Designing a minibinder against the PpiC domain of SurA

A surface that mixes aromatic rings, exposed backbone and charged side chains poses a compound problem: a binder must cover the nonpolar groups while compensating the polar ones for the water they lose. The site considered here, on the PpiC domain of the chaperone SurA from Colwellia psychrerythraea, was such a surface, formed largely by loops. All structures and outcomes below came from computational prediction, not from laboratory measurement.

Target sequence: VEEVKASHILIKPSIILSDEKAKSLLQGFLNQIDAGEATFEELAKEHSEGPTSVRGGDLGWADPKNYDPAFTEALATMKKGGYHKPFRSSFGWHIIKLED

Starting minibinder, 86 residues: SKIMEYVNEAYEKVKEEGGEEIKEQAEEFQGLFSGDPDDKKSALRFMENFKRQMLDYIKYKIGDEEKEKKLSELFDKLIEKIKKVN

Modelled complex:
């Protein structure tokens, strides 16, 4: 079993936050990271709505097949040290950082 | 399987014992990790991740040390049961 170490940021759409806006916020975070204006971990602590926010989005080591299918598919396209564009799961919109 | 019974017991007990805010966080974790851990090593790693994320949320977002201790003991008991599965 090949395990990965990943981090994520989750933004949940709601009545006041559309899917398009949630996706746009996450793309904005990636743009800030690319520009050196913020780190993934800072943005996760400030903005992520999942339980991992307090640890900078850190999901720990896991077998990719144990994740939600959308997350598993996203991970399969990634390279170590890379980021995934915003994608939707049943819980909302995510971006991923693949650390190892 | 017996391992999955203990994993599921962890979800149920955390949701039951943790209050509404922790229940929401546990359900999000459960949905993100919707695949079954299919061996003891994967299950233990899953349980350690679950324990860490829930206890960190309690400690740093809620600030409830008594609940943190109670749930830590729950997690440790279930992790030990998983370790003993043949």
């Amino acid at each position: 079993v090949e395990e990965v170490k990943a981090s994520h940021i989750l933004i949940k759409p709601s009545i006041i936050l559309s899917d398009e806006k949630a996706k746009s916020l996450l793309q904005g975070f990636l743009n800030q990271i690319d520009a050196g204006e913020a780190t993934f971990e800072e943005l996760a602590k400030e903005h992520s709505e999942g339980p991992t926010s307090v640890r900078g989005g850190d999901l720990g080591w896991a077998d990719p097949k144990n994740y939600d299918p959308a997350f598993t598919e996203a991970l399969a396209t990634m390279k170590k040290g890379g980021y995934h564009k915003p994608f939707r799961s049943s819980f909302g919109w995510h971006i991923i950082k693949l650390e190892d | 399987s017996k391992i999955m019974e203990y994993v599921n017991e962890a979800y149920e007990k955390v949701k039951e014992e943790g209050g509404e805010e922790i229940k929401e966080q546990a359900e999000e974790f459960q949905g993100l990790f919707s695949g079954d851990p299919d061996d003891k090593k994967s299950a233990l790693r899953f349980m350690e991740n679950f324990k860490r994320q829930m206890l960190d949320y309690i400690k740093y977002k809620i600030g409830d040390e008594e609940k943190e201790k109670k749930l830590s003991e729950l997690f440790d008991k279930l992790i030990e049961k998983i370790k003993k599965v043949n």

The binder met the target through helix 2, helix 3 and the loop between them. Each variant was compared with the parent sequence, meaning the best design up to that point.

1. F33V, in the binder's loop, was predicted to be damaging. The phenylalanine had rested against target Y67, and with valine the binder could not be placed reliably. A short, β-branched side chain may have fitted this part of the loop poorly.

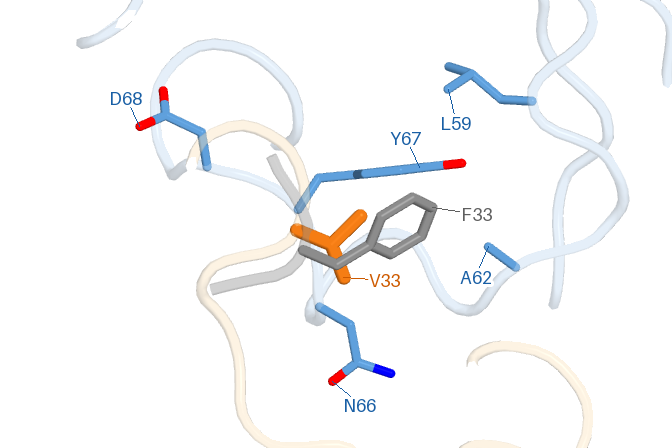
F33V near target L59, N66 and Y67, with the old side chain in gray, the new one in orange and target residues in blue. Each close-up shows one of several predicted models, with close polar atoms joined by dashes; the discussion ignores those that don't recur across predictions.

2. E28R, in helix 2, was predicted to be tolerated. The salt bridge to target K12 gave way to a pairing of like charges, but the arginine hydrogen-bonded to the backbone of target E49, and binder S42 gained a hydrogen bond to target N66. Gains and losses may have cancelled, and the parent sequence was kept.

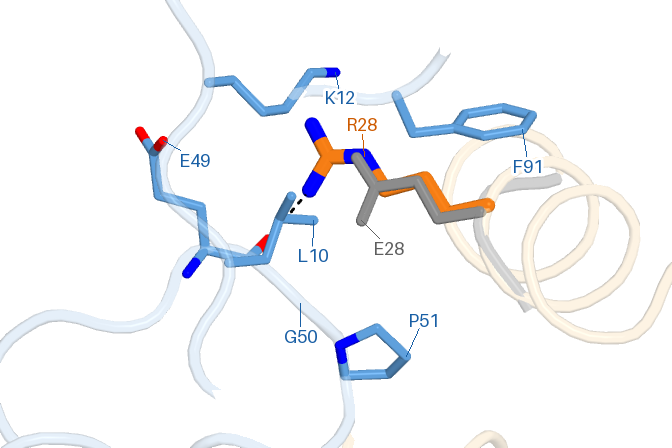
E28R beside target K12, E49 and P51.

3. The loop substitution P37R left predicted affinity essentially unchanged. Proline and arginine alike only grazed target N66, and the loss of a salt bridge between binder D38 and target K65 had no evident cost. The substitution was not adopted.

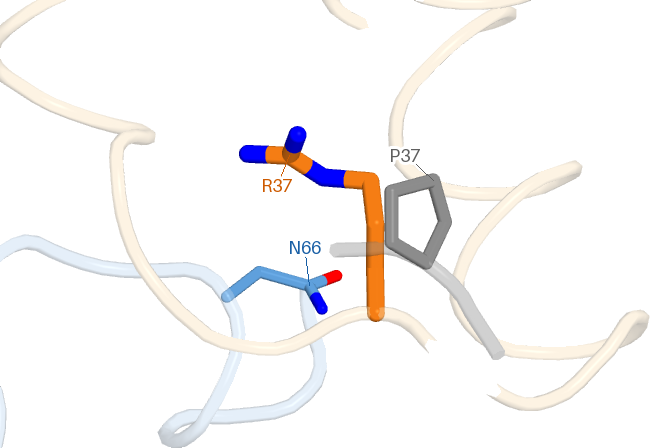
P37R next to target N66.

4. With N49S/R52E, in helix 3, predicted affinity decreased. Binder N49 had hydrogen-bonded to the backbone of target W61, while R52 had lain against target R55 despite their shared charge. The variant gave no dependable complex. Serine may have been too short to reach the backbone, but neither substitution was tested alone.

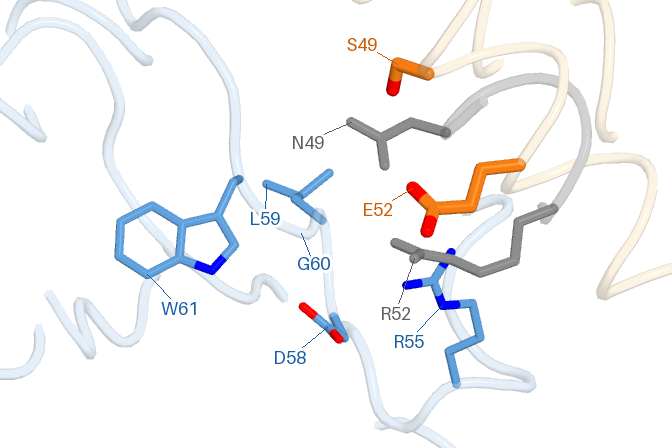
N49S/R52E opposite target R55, D58 and W61.

5. Y57W, in helix 3, was predicted to be advantageous. Tyrosine had made no consistent contact, whereas tryptophan lay against target P51 and V54. The larger indole ring presumably reached a nonpolar patch that the phenol could not cover. This variant became the parent sequence.

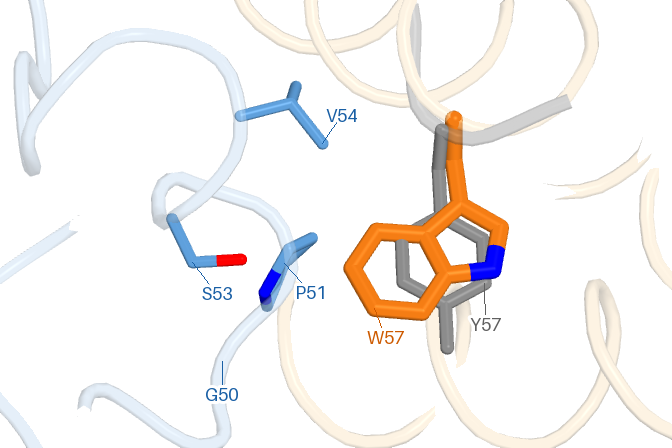
Y57W beside target P51 and V54.

6. R52Y lowered predicted affinity. In the current parent sequence, the arginine still lay against target R55 but also formed a salt bridge with target D58 and a hydrogen bond to its backbone. A neutral ring could not replace that ion pair, which may explain why the binding mode became uncertain.

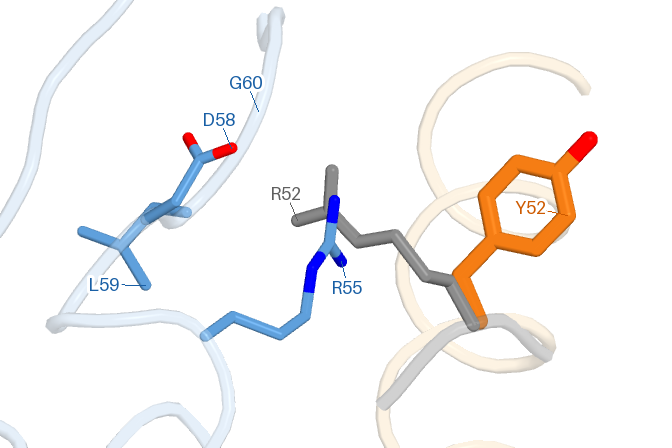
R52Y near target R55 and D58.

7. Q25Y/G31F, in helix 2, was predicted to be severely damaging. Binder Q25 had leaned on target P51, and G31 had only skimmed target D68 and F91. With both aromatic rings added, no convincing complex emerged, and this comparison alone could not assign the loss to either.

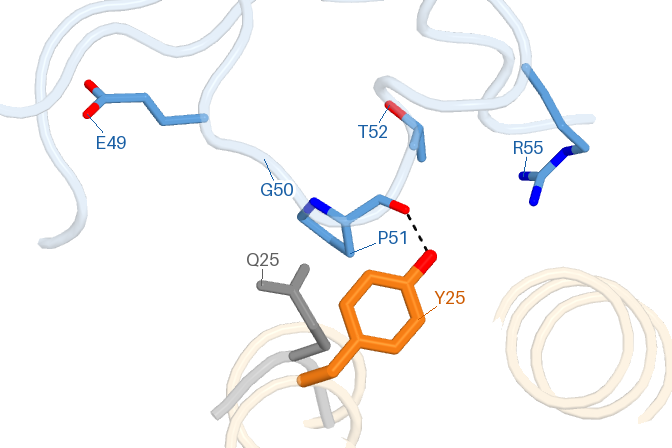
The Q25Y substitution of Q25Y/G31F, near target E49, P51 and T52.

8. Q25Y alone also caused a large decrease in predicted affinity. The binder's placement was again unresolved, suggesting that a rigid ring did not fit where glutamine had met target P51. Q25Y was thus sufficient to account for the preceding result, leaving the effect of G31F unknown.

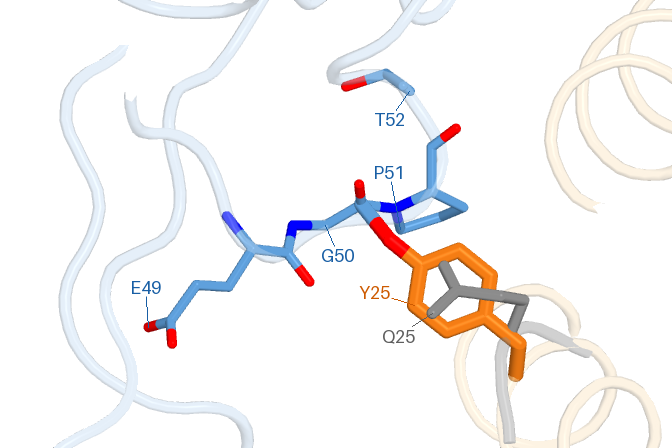
Q25Y beside the target segment from E49 to T52.

9. F33N produced a large increase in predicted affinity and was carried forward. Phenylalanine had touched target L59 and Y67 in the parent sequence; asparagine kept only Y67, while binder Y60 gained contact with target V54. These contacts did not explain so large a gain. Since valine had been unfavorable here, size alone was an unlikely cause, and asparagine's polarity or backbone preferences may have suited the loop.

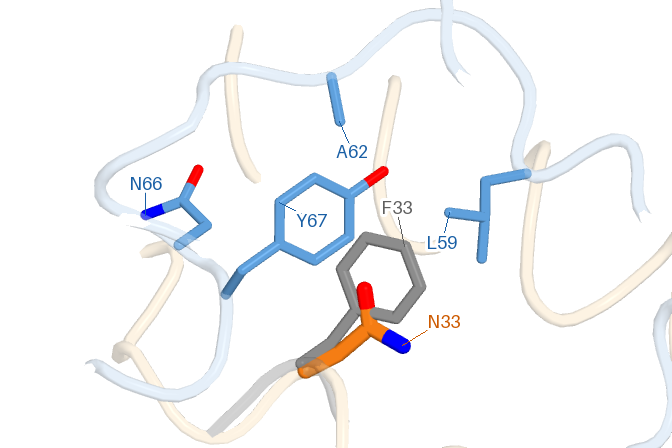
F33N near target L59, N66 and Y67.

10. Q53F, in helix 3, was predicted to be strongly damaging. The ring preserved glutamine's contact with target T52 and also reached target L59. However, binder R52 came against target R55 and lost its hydrogen bond to the backbone of target D58, and binder D36 lost its backbone hydrogen bond to target N66. The added bulk appeared to disturb polar contacts elsewhere.

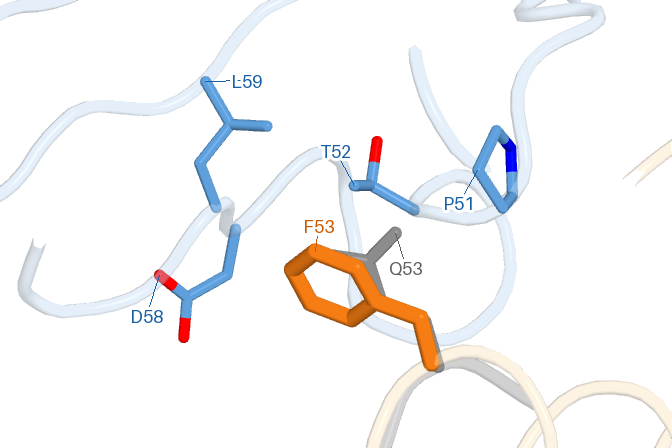
Q53F among target T52, D58 and L59.

11. Predicted affinity fell sharply with L32I/N33V, where helix 2 entered the loop. Isoleucine kept the backbone hydrogen bond to target D68 and the contact with target F71, and valine still met target Y67, but the backbone hydrogen bond from binder D36 to target N66 disappeared. Adjacent β-branched residues may have strained the loop, although their separate effects were not resolved.

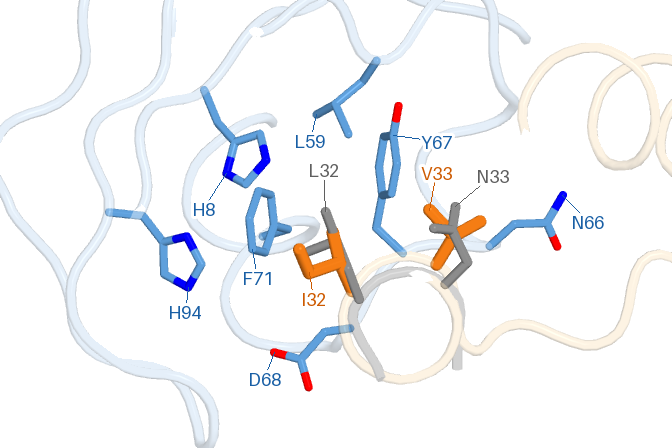
L32I/N33V facing target Y67, D68 and F71.

12. G31M/R52E was predicted to be advantageous, and both substitutions entered the parent sequence. Methionine settled against target F91, which glycine had scarcely reached. Glutamate exchanged arginine's bonds to target D58 for a salt bridge with target R55. Elsewhere, binder E28 gained contact with target P51 and binder L32 with target L59 and F91, while binder D56 and Y60 lost touch with target V54. Neither substitution could be credited alone, and R52E had also been part of the unfavorable variant 4.

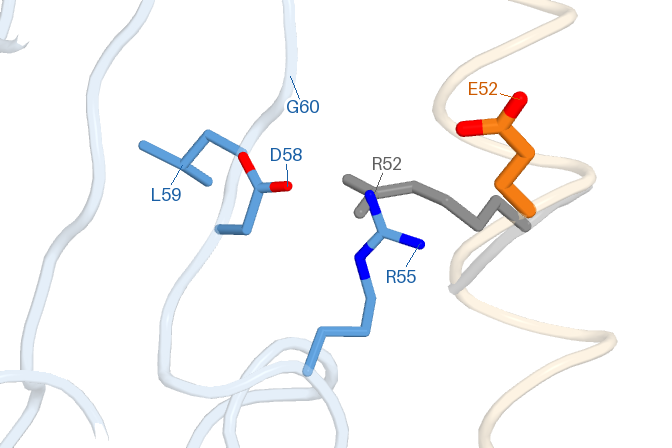
The R52E substitution of G31M/R52E, near target R55 and D58.

13. The charge reversal D56R, in helix 3, greatly decreased predicted affinity. Aspartate had lain against target R55 in a salt bridge. Arginine probably turned that attraction into repulsion, and no well-defined complex was found.

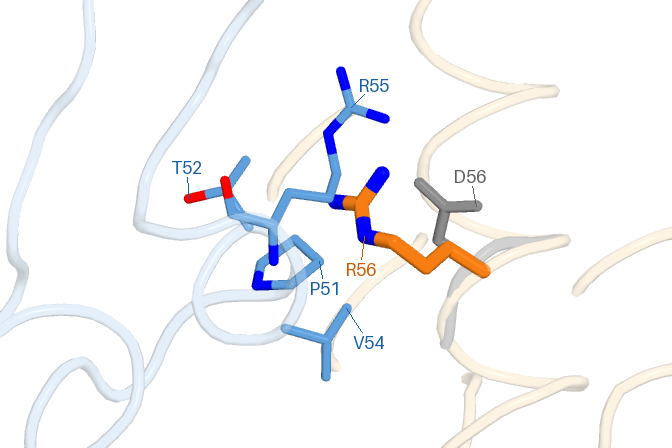
D56R near target V54 and R55, with the variant superimposed on the earlier design's pose.

14. Q25Y/S34W was predicted to be highly damaging. Binder Q25 had contacted target P51, and loop residue S34 had shared a main-chain hydrogen bond with target N66. The variant could not be positioned with confidence. Because Q25Y alone had already caused a large loss, little could be inferred about S34W.

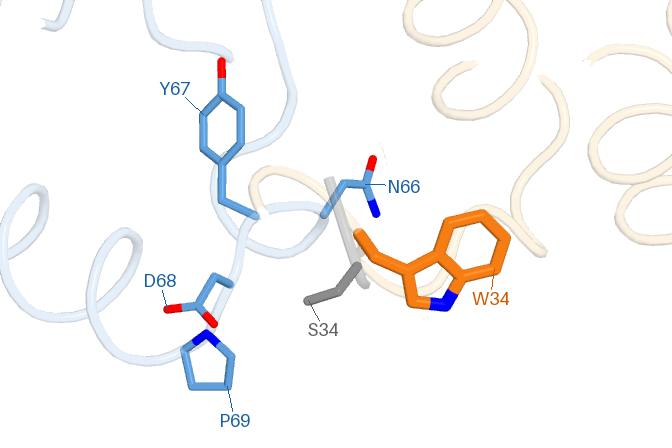
S34W near target N66, Y67 and P69, with the variant superimposed on the earlier design's pose.

15. With Q53V, predicted affinity decreased steeply. Valine kept the contact with target T52 and added target R55; binder F29 reached target P51 and T52, and binder W57 hydrogen-bonded to the P51 backbone. Yet binder Q25 and M54 lost contact with P51, as did binder L32 with target Y67. As with Q53F, a nonpolar replacement seemed to rearrange the interface at a net cost.

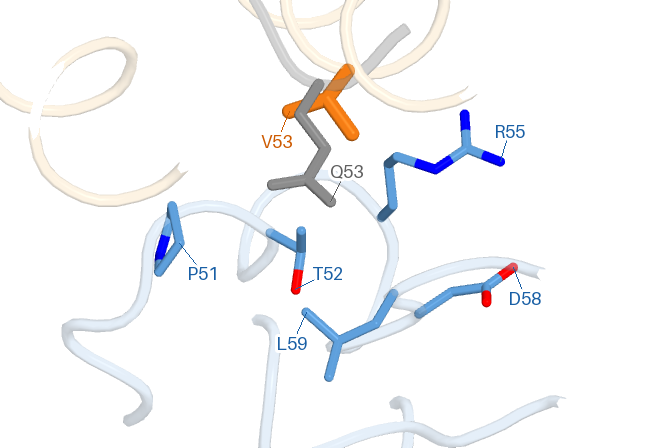
Q53V among target P51, T52 and R55.

16. M31E was predicted to be tolerated. Glutamate maintained the contact with target F91, presumably through its methylene groups, and added a salt bridge to target K12. The cost of desolvating the charge may have offset that attraction. The parent sequence retained methionine.

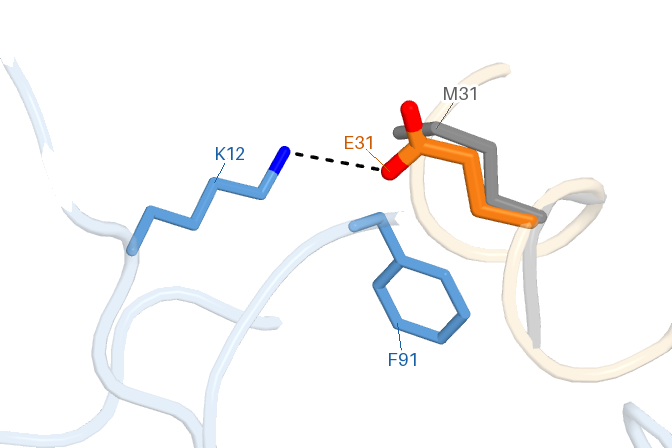
M31E beside target K12 and F91.

The best design overall carried G31M/F33N/R52E/Y57W. Its interface was modelled with confidence, and its predicted affinity was far above that of the starting design.

Final sequence: SKIMEYVNEAYEKVKEEGGEEIKEQAEEFQMLNSGDPDDKKSALRFMENFKEQMLDWIKYKIGDEEKEKKLSELFDKLIEKIKKVN

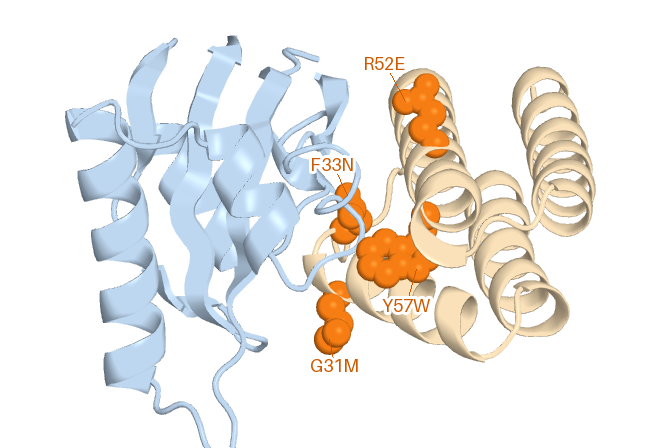
The final complex, with the target in pale blue, the binder in pale orange and the side chains that differ from the start as orange spheres.

Taken together, the predictions favored a binder that covered two nonpolar patches. At one, binder L32 sat among target H8, L59, Y67, F71 and F91, with methionine or glutamate at position 31 also meeting F91. At the other, tryptophan at 57 covered target P51 and V54, flanked by binder Q25, M54 and K61. The preferred loop had asparagine at 33, within a stretch that made backbone hydrogen bonds to target N66 and D68. On helix 3, the favored arrangement set acidic residues at 56 and, less certainly, 52 against target R55. It also kept binder Q53 against target T52, binder N49 at the backbone of target W61, and binder R45 paired with target E3.

Binder positions 28 and 37 accepted arginine without benefit. The predictions disfavored tyrosine at 25 or 52, valine at 33, phenylalanine or valine at 53, and arginine at 56, and they did not reward new nonpolar contacts at 53 that came at the expense of established ones.